# Side-chain swaps in an antibody against a Nosema Trm112p-like protein

The target was a Trm112p-like protein from Nosema, possibly a single domain of it. Its binding site consisted mostly of loops, with contributions from helix and strand, and mixed hydrophobic side chains with charged ones.

Target sequence: MKPFLLGILKCKHCPFTSQLDLEVEEVKELDECFSLDVMKKEEIIRKIVKGFKINEFTEEDIKEYLERDNEKVSKLLFGTDVVKGRVTCMDCKVVYPIEDSILDTVDTK

Starting antibody Fv: VH: EVQLVESGGGLVQPGGSLRLSCAASGFTFSNYFMTWVRQAPGKGLEWVSVITLSGNTYYADSVKGRFTISRHNSKNTLFLQMNSLRAEDTAVYYCARSADGTTFYVWGQGTTVTVSS VL: DIQMTQSPSSLSASVGDRVTITCRASQSIGEFLNWYQQKPGKAPKLLIFAASFLATGAPSRFSGSGSGTDFTLTISSLQPEDFATYYCQQGIDVRATTFGQGTKLEIK

Predicted structure:
């Protein structure tokens, strides 16, 4: 699962936009395959950084990305894949597992 | 340079078998999902099969039980074993790379399979 | 399987025209929709991913919109090189992704 998808995911059990939390267990690095000129939503970027539990990201890194670009933030958003982990809806507490880089939702069967 | 090159297409009789190969270069092959997509003459794109990083496989209903996708990561090669071939399997077969299993950013040029008496 | 239906099946337009192509999913796919361009005799090329994100190397005159079941690809000012067939594809089901039937765009 690509981290930027956290900004477009919706809980299927909630009638409104819900708060989603990311917990990461295993990642892999990718070549950057997508454009770096996407998504400038601060709240989503901060949730992703928190989900990876990385202390190496500074407020200046996030501000730099929002204003123009930042290599560390861009690599996290578009050059990293979550191989194993979970997405939890903080409203209804449903857990969507990530296995084999696939986010498992109840409607994907 | 990132590149995918398909081979192994040809003319085969109904009920016959054929094995397609896709040679990958310029990237870490084992980090990506690998997919076969086909296109019958004058028709649209049809997803055929995917193999995941851990080697799990999934198939379109139209080929399930007849086709087998596999990968050899140390040789950077994807395969499609096609058995019990039918006229409706006639198509150009593309291999494609994705990081997420569904977004096909890199494609090969295709190899043509013709199933005819 | 999730069925993807494109409209129109074909259209002709002049250089400089604004062109729209639509795609409808048989059930909600969120924003997990990709658009591809395919020229005759060539492999498909990714244009748009996640409904609205422009792929690297795709011209900025292409844009995508939509969520749920209804999606649109827009070409703001048609160019001669945009003669191609366009496909939508749902990416919500990694185990059974599906394409629309295609829209052939011809340039007058």
């Amino acid at each position: 699962m690509k981290p930027f998808l956290l900004g477009i995911l919706k809980c299927k059990h909630c009638p409104f936009t819900s708060q989603l939390d990311l917990e990461v267990e295993e990642v892999k690095e990718l070549d950057e395959c997508f454009s770096l000129d996407v998504m400038k939503k601060e709240e989503i970027i901060r949730k992703i950084v928190k989900g990876f539990k990385i202390n190496e990201f500074t407020e200046e890194d996030i501000k730099e990305y929002l204003e123009r670009d930042n290599e560390k933030v861009s690599k996290l958003l578009f050059g990293t894949d979550v191989v194993k982990g979970r997405v939890t809806c903080m409203d209804c507490k449903v857990v969507y597992p990530i296995e084999d880089s696939i986010l498992d939702t109840v409607d994907t069967k | 340079e990132v590149q995918l090159v398909e081979s192994g297409g040809g003319l085969v009789q109904p009920g016959g078998s054929l094995r397609l190969s896709c040679a990958a270069s310029g990237f870490t092959f084992s980090n990506y999902f690998m997919t076969w997509v086909r296109q019958a003459p004058g028709k649209g794109l049809e997803w055929v099969s995917v193999i995941t990083l851990s080697g799990n496989t999934y198939y379109a209903d139209s080929v399930k039980g007849r086709f087998t996708i596999s990968r050899h990561n140390s040789k950077n090669t994807l395969f499609l074993q096609m058995n019990s071939l039918r006229a409706e399997d006639t198509a150009v077969y593309y291999c494609a790379r994705s990081a997420d299993g569904t977004t096909f950013y890199v494609w090969g040029q295709g190899t043509t399979v013709t199933v005819s008496s | 399987d999730i069925q993807m239906t494109q409209s129109p099946s074909s259209l002709s337009a002049s250089v400089g025209d604004r062109v729209t192509i639509t795609c409808r999913a048989s059930q909600s796919i969120g924003e997990f929709l990709n658009w591809y361009q395919q020229k005759p005799g060539k492999a498909p090329k990714l244009l748009i991913f996640a409904a609205s994100f422009l792929a690297t190397g795709a011209p900025s005159r292409f844009s995508g919109s939509g969520s749920g079941t209804d999606f649109t690809l827009t070409i703001s000012s048609l160019q001669p090189e945009d003669f191609a067939t366009y496909y939508c594809q749902q990416g919500i089901d990694v185990r059974a992704t599906t394409f629309g039937q295609g829209t052939k765009l011809e340039i007058k």

All structures and binding outcomes here were computed predictions, with no affinity measurement behind them. HC and LC mark the antibody's heavy and light chains, each numbered sequentially.

In the starting model, HC Thr52, Ser54 and Asn56 hydrogen-bonded to target Asp100, while HC Tyr32 lay against target Leu30. LC Phe32 covered target Leu5 and Leu9, and LC Arg95 paired with target Asp104. Each step altered the template, meaning the best design up to that point.

## Step 1: LC I92H and D93T

Swapping in LC I92H and D93T left predicted binding about the same, and the template stood. In this third light-chain loop, His92 grazed target Thr105, where isoleucine had lacked a stable partner, while Thr93 lost the aspartate's faint contact with target Thr108. One marginal contact seemed to have replaced another.

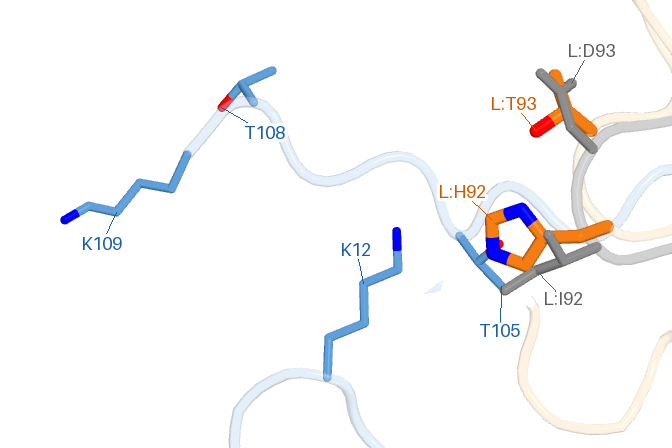
LC I92H and D93T near target Thr105 and Thr108, with old side chains gray, new ones orange and target residues blue. The close-ups each come from a single predicted structure, whose polar contacts are dashed; the description keeps to bonds found in a majority of the models.

## Step 2: HC Y32H and T52K

HC Y32H with T52K gave a far poorer predicted binder, which was discarded. HC Tyr32 had met target Leu30 and hydrogen-bonded to the Asp31 backbone, and HC Thr52 had bonded to target Asp100. The variant could not be placed reliably. Lysine might have been too long despite its complementary charge, but either swap could have been responsible.

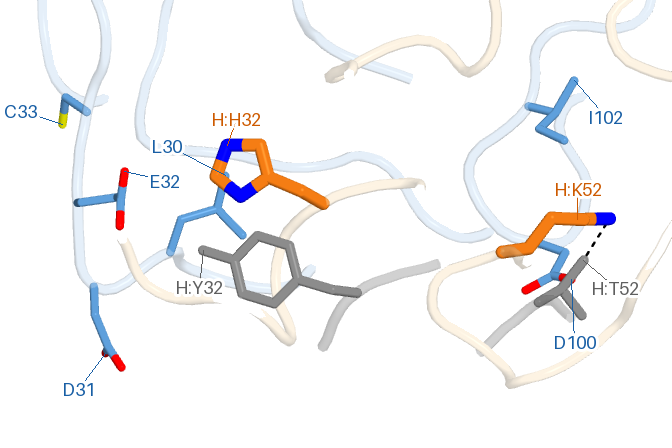
HC Y32H and T52K with target Leu30, Asp31 and Asp100.

## Step 3: HC Y32I and F33S

With HC Y32I and F33S, the antibody was predicted to bind far more weakly, so neither was kept. These neighboring rings had engaged separate target stretches, Leu30–Asp31 and Ser101–Ile102. Removing both probably cost substantial packing as well as the tyrosine's hydrogen bond, although the new arrangement was too uncertain to inspect.

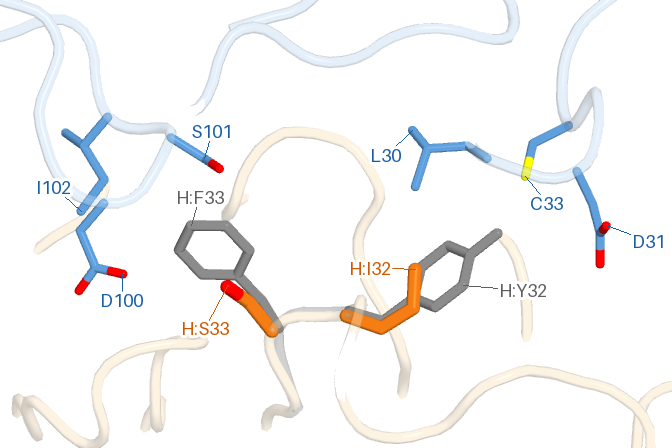
HC Y32I and F33S laid onto the earlier pose, beside target Leu30, Asp31, Ser101 and Ile102.

## Step 4: LC F32L

LC F32L made little difference to predicted binding and was not adopted. Phenylalanine had covered target Leu5 and Leu9, whereas leucine reached only Leu9; meanwhile LC Phe53 picked up target Ile8. A smaller hydrophobic side chain apparently sufficed on this greasy patch.

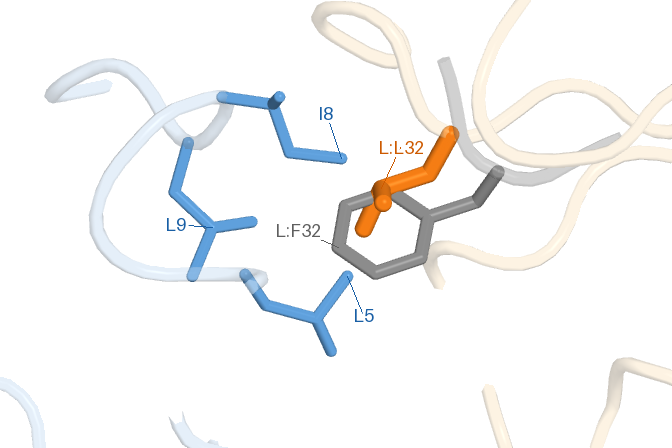
LC F32L beside target Leu5, Ile8 and Leu9.

## Step 5: HC S54D and LC F53G

Combining HC S54D with LC F53G produced a much poorer predicted binder, leaving the template unchanged. HC Ser54 had hydrogen-bonded to target Asp100, and LC Phe53 had rested on target Phe4 and Val38. No dependable model of the new complex emerged. Repulsion between aspartates and loss of the ring were both plausible causes.

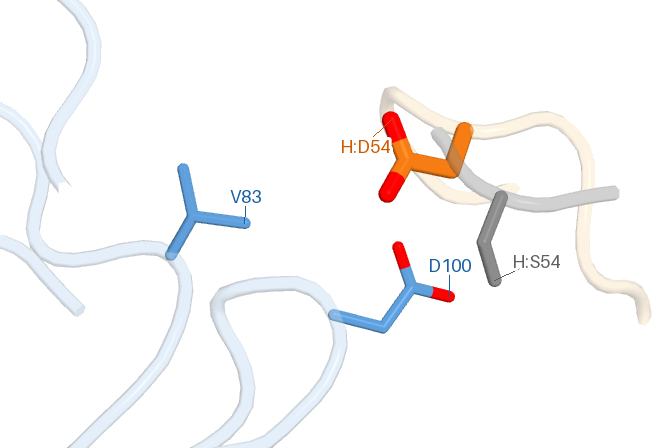
HC S54D with target Val83 and Asp100.

## Step 6: HC T52N and LC F53Y

The variant carrying HC T52N and LC F53Y was predicted to bind much more weakly and was dropped. These modest swaps altered the threonine bonded to target Asp100 and added a hydroxyl to the ring against target Phe4 and Val38. Its placement was unreliable. Together with step 2, this cast suspicion on replacing HC Thr52, without isolating it.

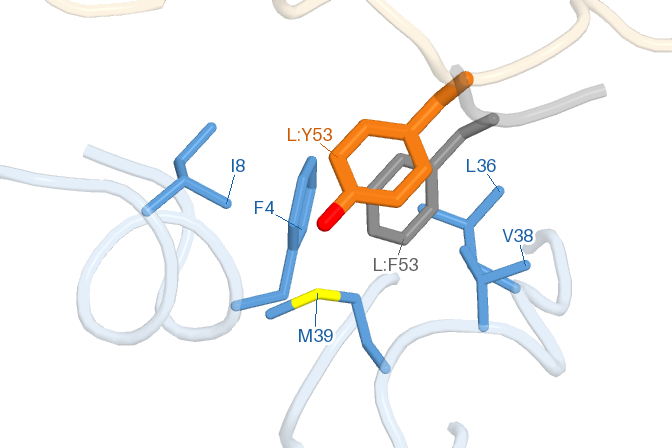
LC F53Y among target Phe4, Ile8, Leu36, Val38 and Met39.

## Step 7: LC F32S

LC F32S yielded a poorer predicted binder and was set aside. Serine only brushed target Leu9, where phenylalanine had covered both Leu5 and Leu9. The antibody moved, and HC Asn31 lost its hydrogen bond to the target Glu29 backbone. Since leucine had been tolerated, this position seemed to need hydrophobic bulk more than aromaticity.

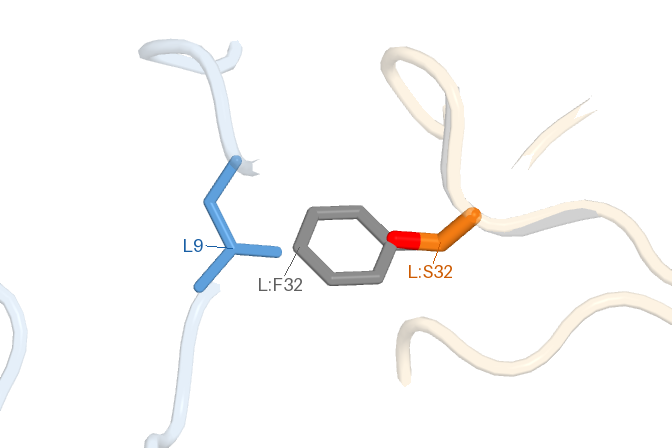
LC F32S near target Leu9, with the old binder laid onto the new pose.

## Step 8: HC A99S and LC I92Y

With HC A99S and LC I92Y, the design was predicted to bind more tightly and became the template. In the third heavy-chain loop, Ala99 had made only glancing contacts; Ser99 settled against target Leu30 and formed a backbone hydrogen bond to Lys28. LC Tyr92 lay on target Thr105, which isoleucine had not engaged. Either closer fit could have explained the gain.

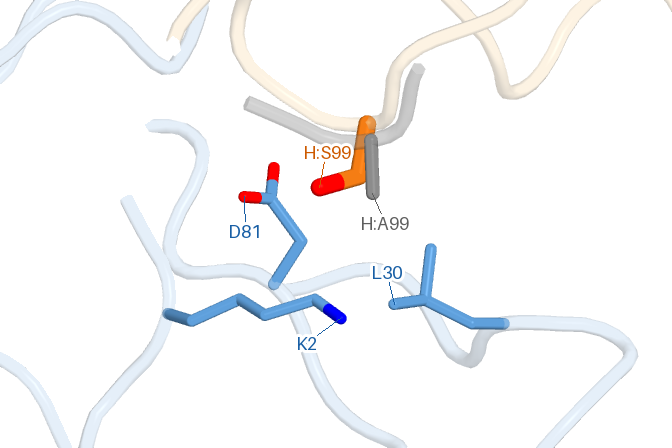
HC A99S with target Lys2, Leu30 and Asp81.

## Step 9: HC S54A

Predicted binding hardly moved with HC S54A, so serine stayed. Alanine gave up the side-chain hydrogen bond to target Asp100 but kept the backbone one and nestled against that residue. The hydroxyl therefore looked dispensable.

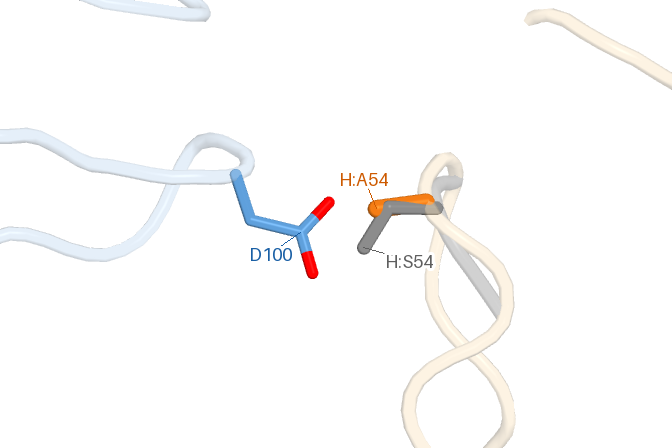
HC S54A beside target Asp100.

## Step 10: HC D100H and LC E31F

HC D100H plus LC E31F made a far poorer predicted binder, and both were rejected. The antibody's own Asp100 had hydrogen-bonded to the backbone of target Met1 and Lys2, despite lying near the like-charged target Asp81. LC Glu31 had touched target Ile8. Losing those backbone bonds may have mattered, but the variant's contacts could not be established.

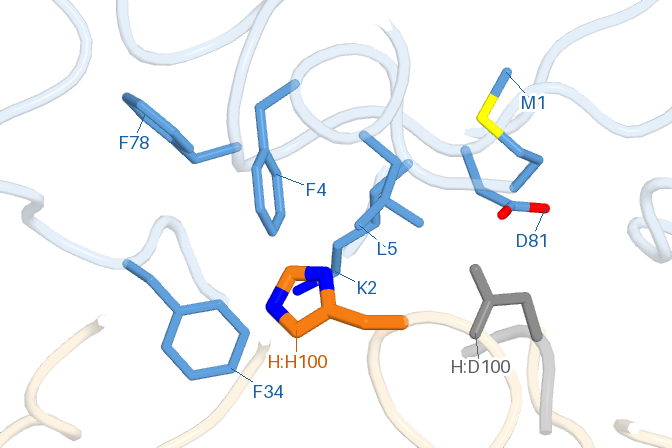
HC D100H laid onto the earlier pose, near target Met1, Lys2 and Asp81.

## Step 11: LC F49Y

LC F49Y was predicted to bind about as tightly as the template, which was retained. This framework phenylalanine had contacted target Phe4 and Leu36; tyrosine kept only Phe4. Its added hydroxyl found no hydrogen-bond partner on the target, perhaps explaining the lack of benefit.

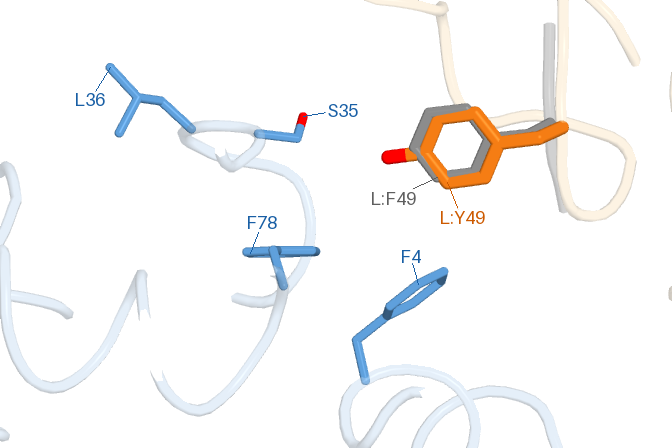
LC F49Y with target Phe4, Ser35, Leu36 and Phe78.

## Step 12: LC D93N

The LC D93N swap gave a comparable predicted binder and was not carried forward. Asparagine leaned on target Val106, where aspartate had made no lasting contact. LC Tyr92 also reached Val106, and LC Arg95 formed a salt bridge with target Asp104. These additions did not explain the flat outcome.

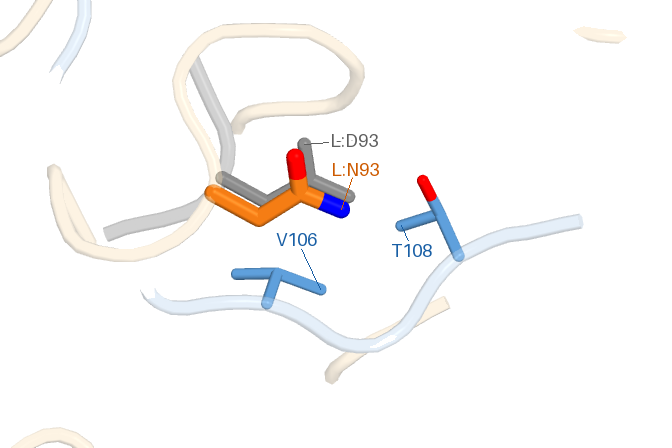
LC D93N near target Val106 and Thr108.

## Step 13: HC L53V and D100L

After HC L53V and D100L, the antibody was predicted to bind far more weakly, and the template stood. HC Leu53 had pressed against target Lys28 and Val83; the shorter valine only skimmed the surface. HC Leu100 touched target Lys2 but lacked the aspartate's hydrogen bonds to the target backbone. HC Tyr32 also lost target Leu30 and Asp31. As in step 10, HC Asp100 was implicated but not tested alone.

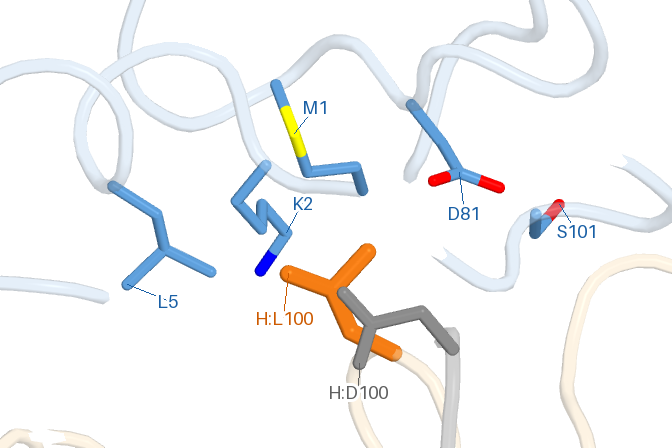
HC D100L among target Met1, Lys2, Leu5, Asp81 and Ser101.

## Step 14: HC T103D

HC T103D produced a better predicted binder, which became the template. Threonine had lacked a consistent partner, whereas aspartate formed a salt bridge with target Lys2. That lysine also gained a salt bridge from HC Asp100 and a hydrogen bond from HC Thr102. This lone swap seemed to organize the loop around a positive charge.

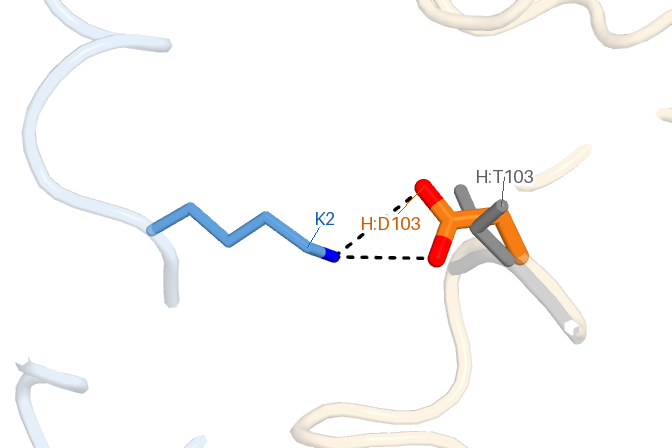
HC T103D beside target Lys2.

## Step 15: HC F33L and S99N

Together, HC F33L and S99N left predicted binding essentially level, and neither was adopted. HC Leu33 held target Ile102 but lost the ring's contacts with target Asp100 and Ser101. HC Asn99 preserved the interactions with target Lys28 and Leu30, though not serine's hydrogen bond to Lys2. New light-chain contacts with target Thr105 may have compensated.

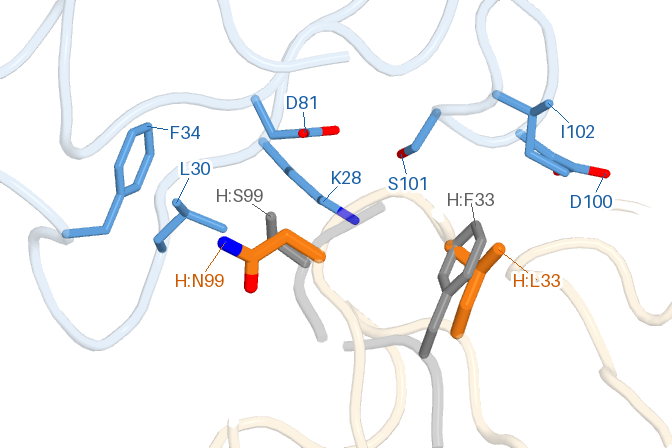
HC F33L and S99N with target Lys28, Leu30, Ser101 and Ile102.

## Step 16: HC S99E and D103L

The pair HC S99E and D103L was predicted to bind more weakly and was discarded. Neither new residue held the target, so the links from these positions to target Lys2, Lys28 and Leu30 disappeared, and the antibody sat differently. Leucine could not form the salt bridge, and glutamate may have been too long or too acidic for its place.

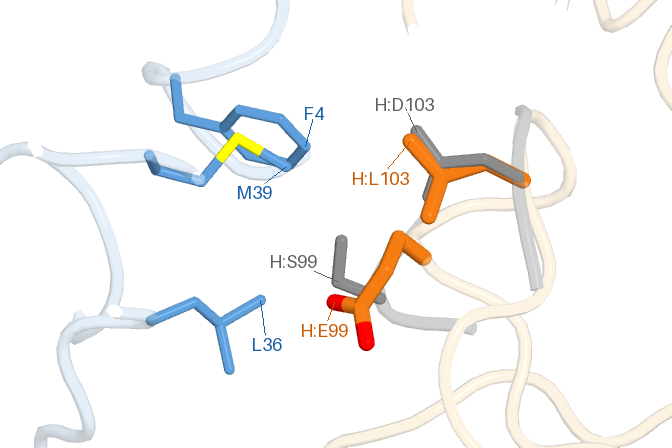
HC S99E and D103L with target Phe4, Leu36 and Met39, the old binder laid onto the new pose.

## Step 17: HC Y105R and LC F49I

A better predicted binder came from HC Y105R with LC F49I, and both entered the template. HC Arg105 lay against target Phe34 as tyrosine had, while LC Ile49 only grazed target Phe4 and Phe34, loosening the earlier Phe4 contact. These local changes did not explain the gain. It may have arisen elsewhere: LC Glu31 gained a salt bridge to target Lys10, HC Thr102 reached target Leu5, and LC Phe32 met target Met1.

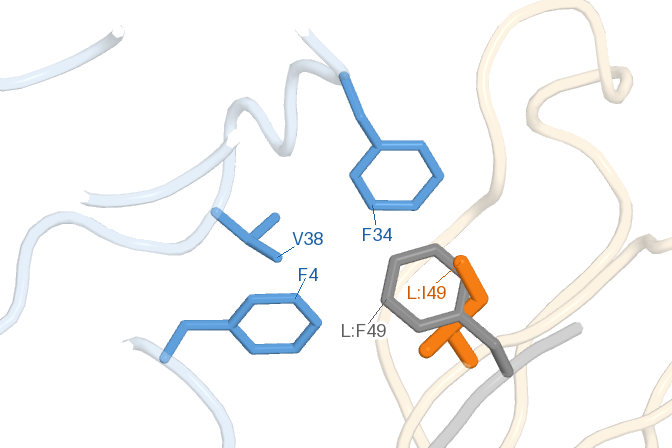
LC F49I near target Phe4, Phe34 and Val38.

## The resulting design

The best design carried HC A99S, T103D and Y105R with LC F49I and I92Y, and was predicted to bind far more tightly than the start, with a confidently modelled interface.

Final sequence: VH: EVQLVESGGGLVQPGGSLRLSCAASGFTFSNYFMTWVRQAPGKGLEWVSVITLSGNTYYADSVKGRFTISRHNSKNTLFLQMNSLRAEDTAVYYCARSSDGTDFRVWGQGTTVTVSS VL: DIQMTQSPSSLSASVGDRVTITCRASQSIGEFLNWYQQKPGKAPKLLIIAASFLATGAPSRFSGSGSGTDFTLTISSLQPEDFATYYCQQGYDVRATTFGQGTKLEIK

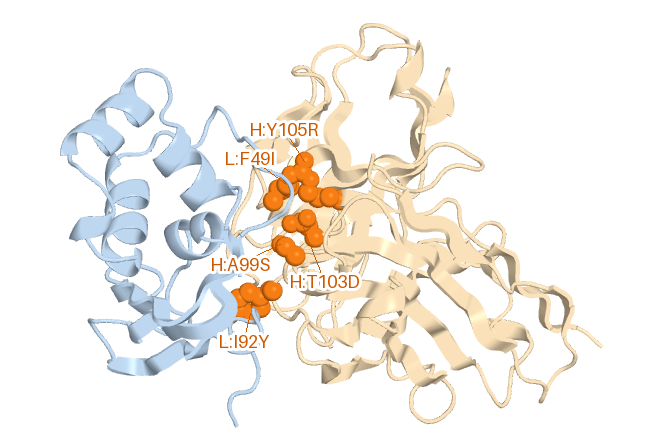
The whole final complex, with the target pale blue, the binder pale orange and side chains differing from the start as orange spheres.

## What this target wanted from a binder

The predictions favored acidic and polar side chains around target Lys2. HC Asp103 was the clearest case, supported by HC Asp100 and Thr102. They also favored hydrophobic bulk at LC position 32 against target Leu9, where phenylalanine or leucine served and serine fell short.

Paired swaps gave less certain support to a compact, neutral polar residue at HC position 99 beside target Leu30, tyrosine at LC position 92 over target Thr105, and HC Arg105 combined with LC Ile49. Alanine was tolerated at HC position 54, as was leucine at HC position 33 alongside S99N.

The predictions argued for preserving HC Tyr32 against target Leu30 and Asp31, HC Thr52 at target Asp100, HC Asp100 at the target's amino terminus, and LC Phe53 on the hydrophobic patch around target Val38. Every variant replacing one of these was a far poorer predicted binder, though each carried a second swap. The changes to avoid appeared to be stripping hydrophobic cover, removing the acids around target Lys2 and, more tentatively, placing an acid beside target Asp100.